Reading the interface between a minibinder and a Mesorhizobium ATPase

The target is a T2SS/T4P/T4SS family ATPase from an unclassified Mesorhizobium, possibly just one domain of it: MSEIAINRPGELFIERLGAKEMEHVVKREVTPGWIRHISTGVASATNQVINEEKPVLSAALPSGERIQCILPPAAPEGGAISIRKQVIMDMSLAAYKDLGAFEDT

The starting design is a three-helix minibinder of 65 residues: DDELDKLLAVLAVSLVAVAMKNKKRSPEQIKDILQFLSDVLKVVPGNPELAKLIKKAKKIVKKLQ

A model of the two together, with the target as the first chain:
Amino acid sequence: MSEIAINRPGELFIERLGAKEMEHVVKREVTPGWIRHISTGVASATNQVINEEKPVLSAALPSGERIQCILPPAAPEGGAISIRKQVIMDMSLAAYKDLGAFEDT
Amino acid sequence: DDELDKLLAVLAVSLVAVAMKNKKRSPEQIKDILQFLSDVLKVVPGNPELAKLIKKAKKIVKKLQ
Repeated sequence: MSEIAINRPGELFIERLGAKEMEHVVKREVTPGWIRHISTGVASATNQVINEEKPVLSAALPSGERIQCILPPAAPEGGAISIRKQVIMDMSLAAYKDLGAFEDT
Repeated sequence: DDELDKLLAVLAVSLVAVAMKNKKRSPEQIKDILQFLSDVLKVVPGNPELAKLIKKAKKIVKKLQ
């Protein structure tokens, strides 16, 4: 099972299939603003709401991902995101083909 | 690192696909989706194919405006 967890801004934890432990990655681009923008984008794409009154959002995507976004005040360090995937093949190629289908019309 | 890039790209395409199938989007929702795609680009700079894919997704979403 492949997972990415952002427990707070500035870092990621990545679980790779077959790995003994999660990989810790420092990523300065993952700011509180970045987390908020990812979260509001997920909400808007799935016709949900995330804000200070409803700071938690979950979505199951048709490609098999499950994402959870948590904003302040529920995530007081500046936000948290979890993305879980059961099986990952070469998904970048499949994603490219899907976008091509959108452009044909 | 490559796995992160791939997962973010899949997430981006999946969300655009969902957005395209739900026909009613407010201008504010479209702006949120475009901001999301822009922020994904900030963390996938080392893979030109994925960056190209995200830029293509932004172009498609802009047509909804």

On the target, the site includes a helix running through W34, H37, I38, G41, S44 and A45, and hydrophobic strand residues such as I4, L12, L61, I67 and I83. Nearby are its polar S63, E65 and K85. The binder's first helix lies across the strands, its second follows the target helix, and its third approaches target L99. All structures and binding effects here are model predictions, so experiments might show something different.

In trial 1, what S14M/D39W/A57I produces is far weaker predicted binding. The variant has no reliable placement, so only the old contacts offer clues. Binder S14 hydrogen bonds to target S63, and binder D39 to target H37 and, through a backbone bond, W34. Methionine cannot replace the serine hydroxyl, and tryptophan may crowd the target helix. The starting design stays.

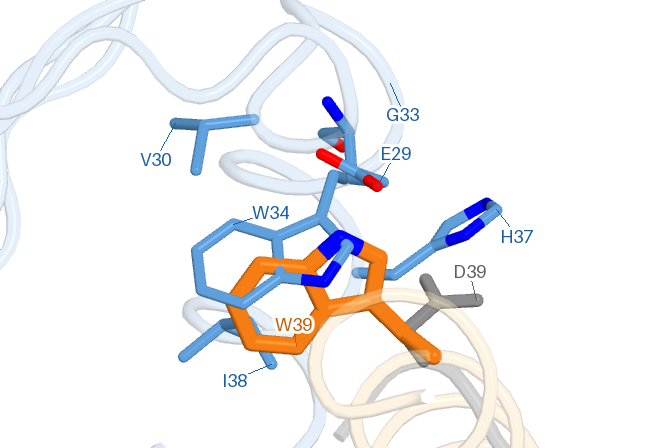
D39W laid onto the earlier pose near target W34, H37 and I38, with the old side chain gray, the new one orange and target residues blue. The close-ups each come from a single predicted structure, whose polar contacts are dashed; the description keeps to bonds found in a majority of the models.

In trial 2, the predicted affinity of L15V/L53E/I60A comes out about even with the starting design, which is retained. Binder L15 rests against target V42 and A45, whereas valine only grazes them. Position 53 has no lasting contact either way, and I60A gives up contact with target L99, F102 and E103. Those hydrophobic contacts appear dispensable.

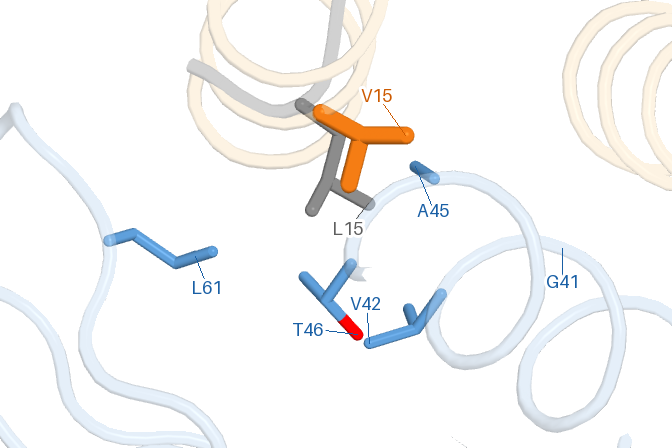
L15V beside target G41, V42 and A45.

If L4F/L15F/F36D is made, as in trial 3, the binder is expected to bind far worse, and no dependable pose emerges. The original leucines meet target I4 and L12, and V42 and A45, where rings may not fit. Binder F36 covers target I38 and G41, so aspartate would put a charge on a nonpolar surface. Any of these could be responsible, and none is kept.

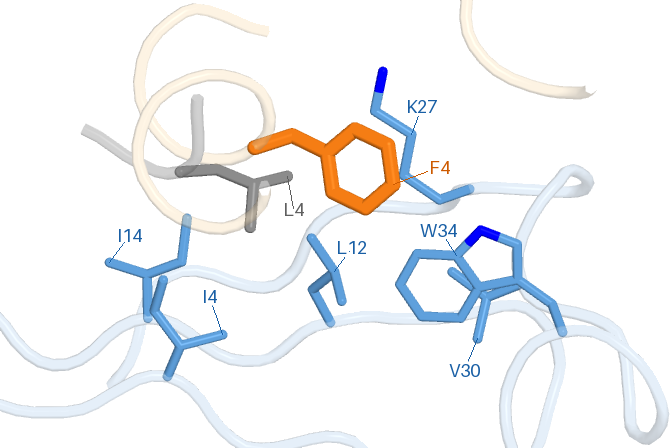
L4F among target I4, L12 and I14.

In trial 4, the modelled affinity of L7I/L15W/I33L is seemingly far lower than that of the starting design, and the variant is dropped without a settled pose. Binder L7, against target I4, I83 and K85, and binder I33, against target S44 and A45, change only in branching. Tryptophan at 15 adds considerable bulk against the target helix, making it the likeliest suspect, though it is not tested alone.

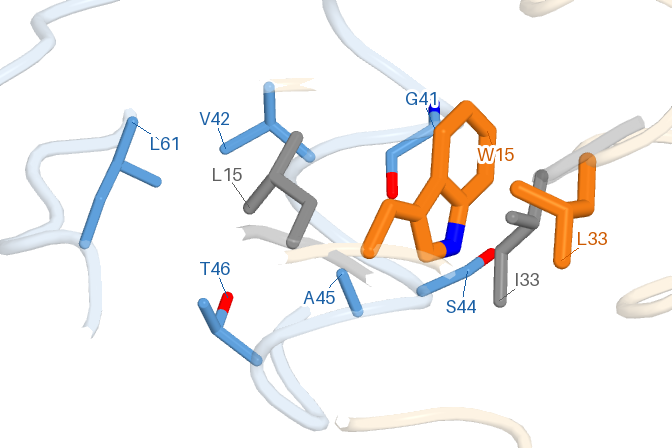
L15W and I33L along target V42, S44 and A45.

With D39S/A57R applied in trial 5, predicted binding is enhanced. Serine at 39 preserves the backbone bond with target W34 and the hydrogen bond to H37, while pressing less against the histidine. A small, neutral side chain may be cheaper to bury here than aspartate. Arginine at 57 only brushes target L99 and G100. The contacts do not clearly explain the gain, but both mutations go into the best design so far.

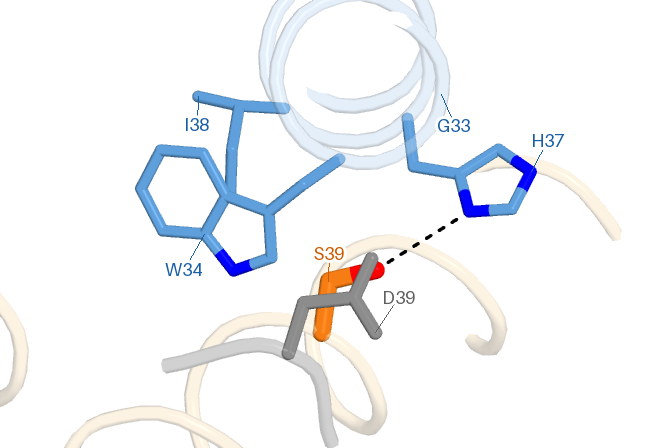
D39S next to target W34 and H37.

In trial 6, L11E/V18F seems to diminish predicted affinity sharply. Binder L11 sits against the hydrophobic target L61 and I67. Glutamate loses I67 and lands near target E65, which probably combines the cost of burying a charge with repulsion. Phenylalanine at 18 touches the same target T46 and P62 as valine does. The pair is discarded.

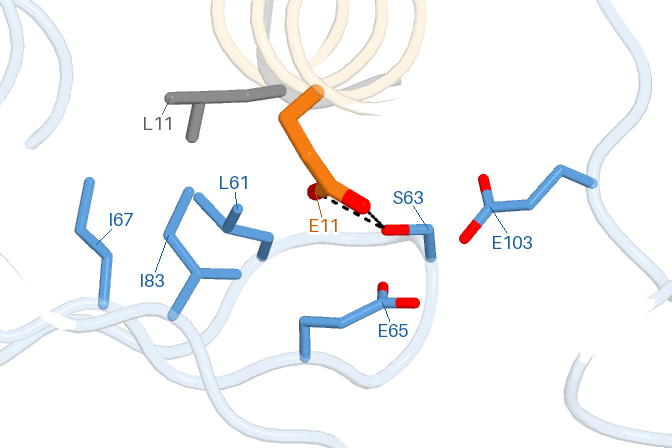
L11E near target L61, E65 and I67.

What E3M/V10T/R25M yields in trial 7 is much weaker computed binding, with no trustworthy pose, so it is set aside. Methionine at 3 cannot keep the salt bridge to target R16. However, binder V10 only skims target S63 and E65, and binder R25 has no persistent contact in the best design so far. The old contacts hardly account for so large a drop.

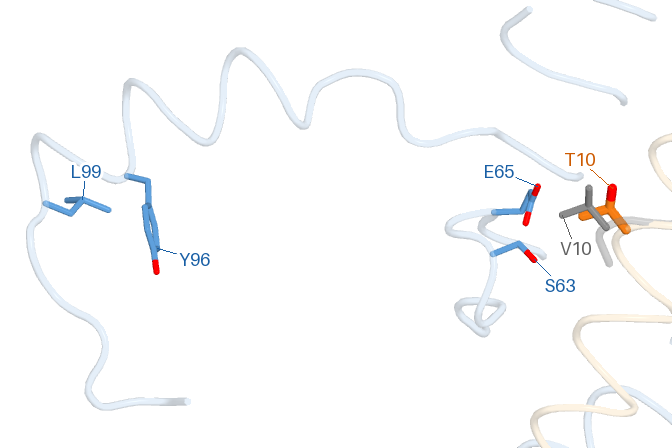
V10T near target S63, E65 and Y96.

In trial 8, the predicted affinity of K42A/K56E/R57K comes out level with the best design so far, which stays. Faint contacts from binder 42 to target E29 and from binder 57 to target L99 and G100 disappear, while position 56 has no regular partner before or after. These peripheral positions seem to tolerate even a charge reversal.

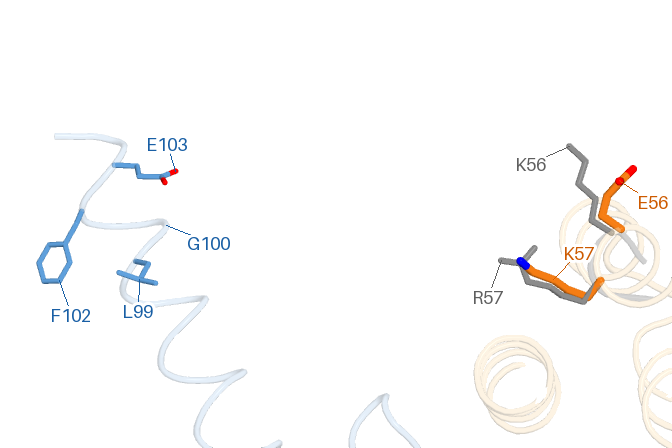
R57K and K56E near target L99, G100 and E103.

If L7T/V40I/V43I is made, as in trial 9, the binder is predicted to bind better. Threonine at 7 retains target I4 and I83 despite being shorter than leucine. Isoleucine at 40 turns a glancing contact with target I38 into a firm one, and isoleucine at 43 reaches target E29 as well as W34. The extra carbon at each plausibly fills space along the target helix, although the credit belongs to the set. All three are carried forward.

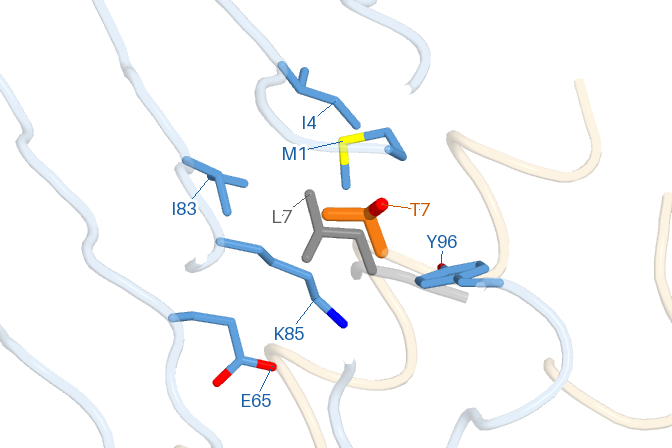
L7T facing target I4, I83 and K85.

In trial 10, the computed affinity of Q29S/F36Y appears lower than that of the best design so far. Binder Q29 lies against target S44 and hydrogen bonds to N47, and the shorter serine loses that bond. Tyrosine at 36 keeps target I38 and G41 and adds V42, but may bring its hydroxyl into nonpolar surroundings. Binder L11 also slips off target I67. Neither mutation is adopted.

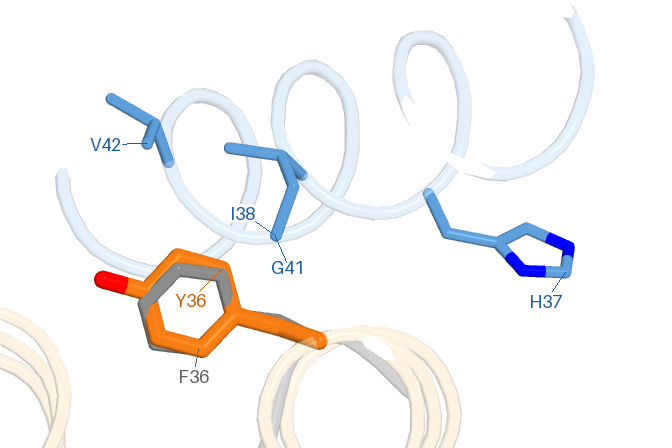
F36Y over target I38, G41 and V42.

With S14D/L15V/K42L applied in trial 11, binding is presumably enhanced, going by the prediction. Where binder S14 touches target L61 and hydrogen bonds to S63, aspartate also engages P62 and E65 and bonds to both the backbone and side chain of S63. That fit may outweigh the like charge of E65. Valine at 15 again loosens contact with the target helix, and leucine at 42 only lightly meets target E29 and W34. Binder N22 gains a hydrogen bond to the backbone of target A45. Aspartate is a plausible but unproven driver, and this variant becomes the best design so far.

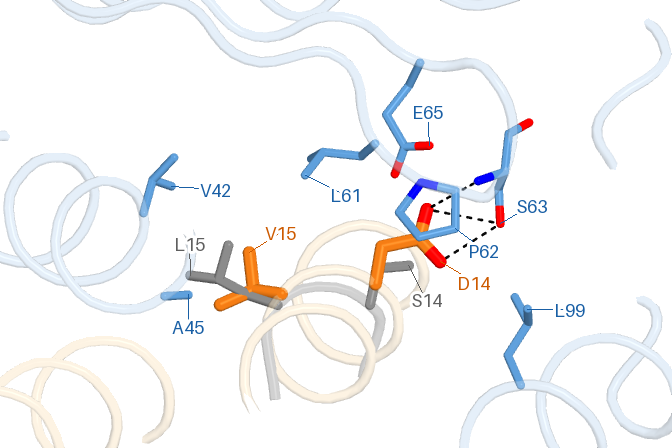
S14D and L15V near target V42, A45, L61, S63 and E65.

In trial 12, L8Y/D14K/D32R seems to reduce modelled affinity. Lysine at 14 forms a salt bridge with target E65 and bonds to the P62 backbone, but gives up the hydrogen bonds to S63. Tyrosine at 8 trades close contact with target W34 for scattered light touches, and arginine at 32 loses the hydrogen bond to target S44. The new charge pairing apparently cannot cover these losses, and the set is rejected.

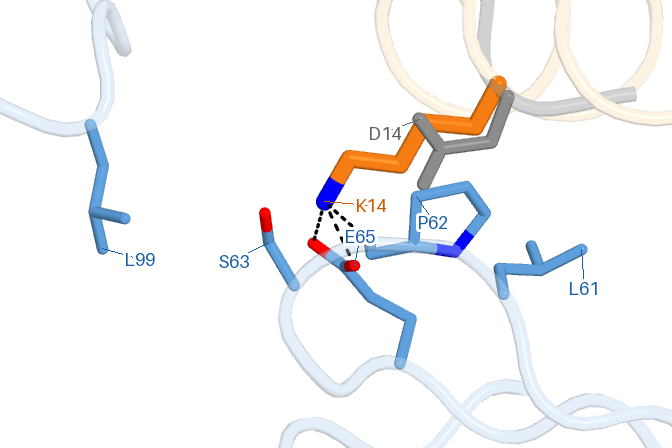
D14K beside target P62, S63 and E65.

What L4I/L11Y/L42R gives in trial 13 is far weaker predicted binding. Tyrosine at 11 extends beyond target I67 to I38, V42, L61 and I83, but touching more is not necessarily fitting better. Binder T7 loses target I83, binder L8 loses target W34, and binder S39 loses its bond to target H37, suggesting that the ring wedges the surfaces apart. Isoleucine at 4 also leaves target I4 and K27 for I14, while arginine at 42 stays peripheral. The best design so far is unchanged.

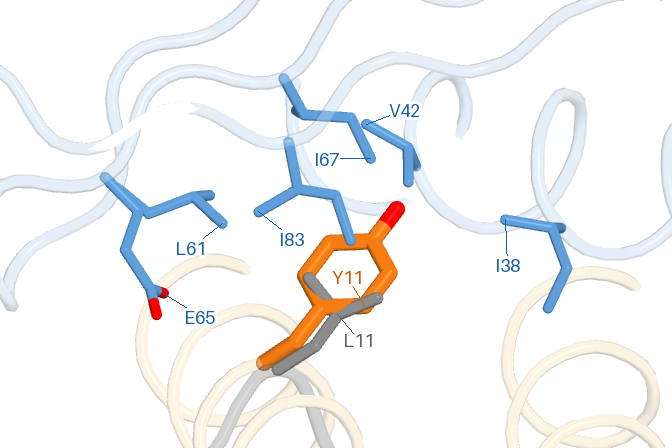
L11Y among target I38, V42, L61, I67 and I83.

In trial 14, the predicted affinity of T7M/D14L comes out behind the best design so far. Both new side chains keep hydrophobic contacts, but position 7 loses a hydrogen bond that threonine now makes to target K85, and position 14 loses those to target S63. Binder N22 and R25 also let go of the target A45 backbone. Removing the repulsion from target E65 seems insufficient compensation, and the pair is not kept.

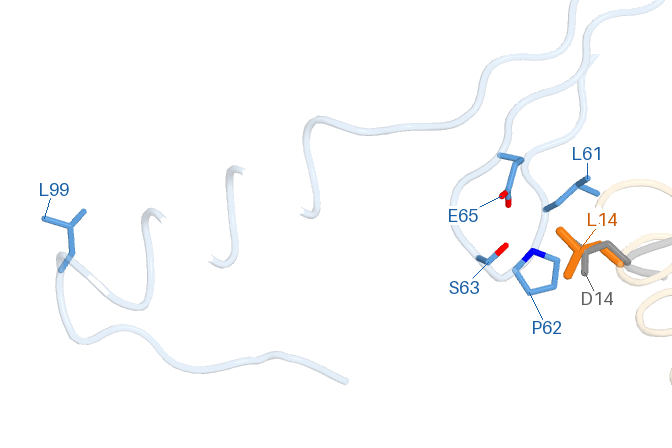
D14L next to target L61, P62 and S63.

If A9Q/A19S/I33P is made, as in trial 15, the binder is expected to bind much worse, and its position becomes uncertain. Binder A9 has no stable target contact, but A19 and I33 both lie against target A45. Serine adds polarity there, and proline probably disrupts the binder's second helix. This set is dropped.

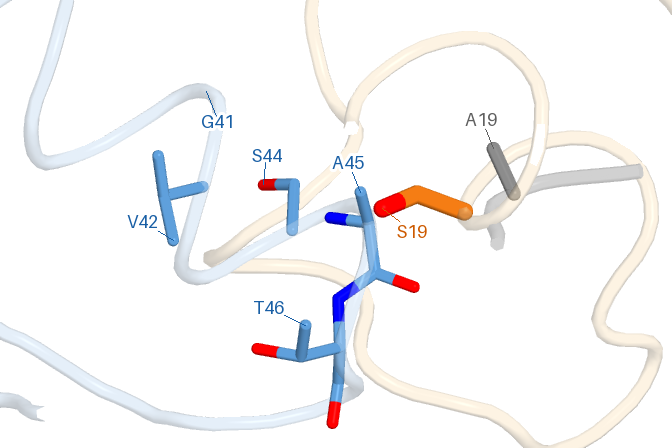
A19S laid onto the earlier pose near target S44, A45 and T46.

In trial 16, the modelled affinity of D14N/R25L/I43V is seemingly far below that of the best design so far, with no convincing pose. Asparagine could in principle still hydrogen bond to target S63. Leucine at 25 cannot reproduce arginine's side-chain bonding around target A45 and N47, and valine at 43 shortens the reach toward target E29. The cause is unresolved, and none of them goes forward.

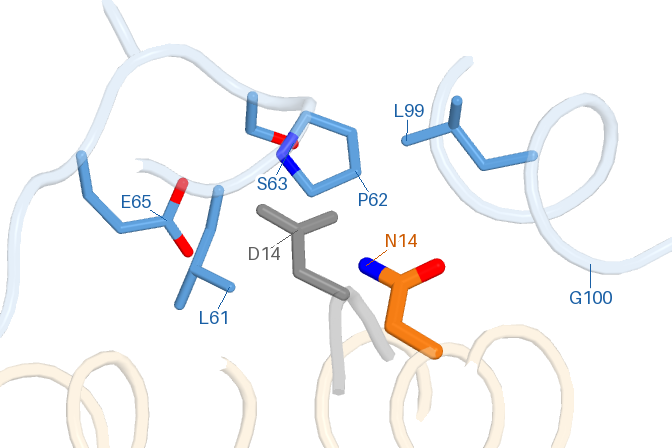
D14N laid onto the earlier pose beside target P62, S63 and E65.

With L11N/I33V/K56R applied in trial 17, predicted binding is greatly reduced, and the variant cannot be placed with confidence. Asparagine puts a polar amide where leucine meets target I67, and valine trims the side chain facing target S44 and A45. Arginine at 56 could preserve the salt bridge that lysine now makes with target D104, so suspicion falls mainly on the other two. The set is discarded.

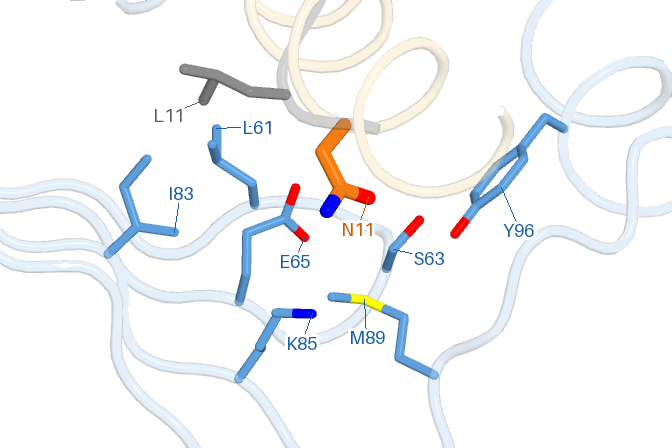
L11N laid onto the earlier pose near target L61, E65 and I83.

The best design overall comes from trial 11, carries L7T/S14D/L15V/D39S/V40I/K42L/V43I/A57R, and is predicted to bind far better than the start: DDELDKTLAVLAVDVVAVAMKNKKRSPEQIKDILQFLSSILLIVPGNPELAKLIKKRKKIVKKLQ

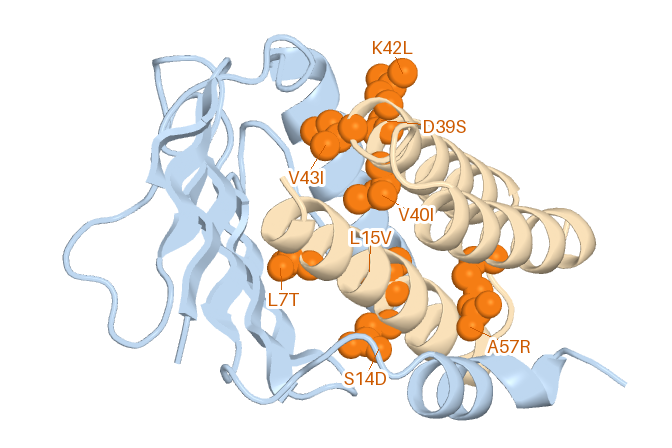
The final complex, with the target pale blue, the binder pale orange and the side chains that differ from the start as orange spheres.

Since the mutations come in groups, the preferences at single positions are inferences. On the binder's first helix, the predictions favor leucine at 4 and 11 against the target's hydrophobic strands, threonine at 7 beside target I83 and K85, aspartate at 14 for target S63, and a modest aliphatic side chain at 15. Against the target helix, they favor binder F36, I40 and I43 for nonpolar contact, a small serine at 39, and an intact second helix around I33. Binder R25, Q29 and D32 supply hydrogen bonds around target S44, A45 and N47, while the third helix looks more forgiving.

The predictions argue against polar or bulky replacements at binder 11, aromatics at 15, a charge at 36 and proline at 33. They also discourage giving up well-placed hydrogen bonds merely to gain a salt bridge or a larger hydrophobic side chain.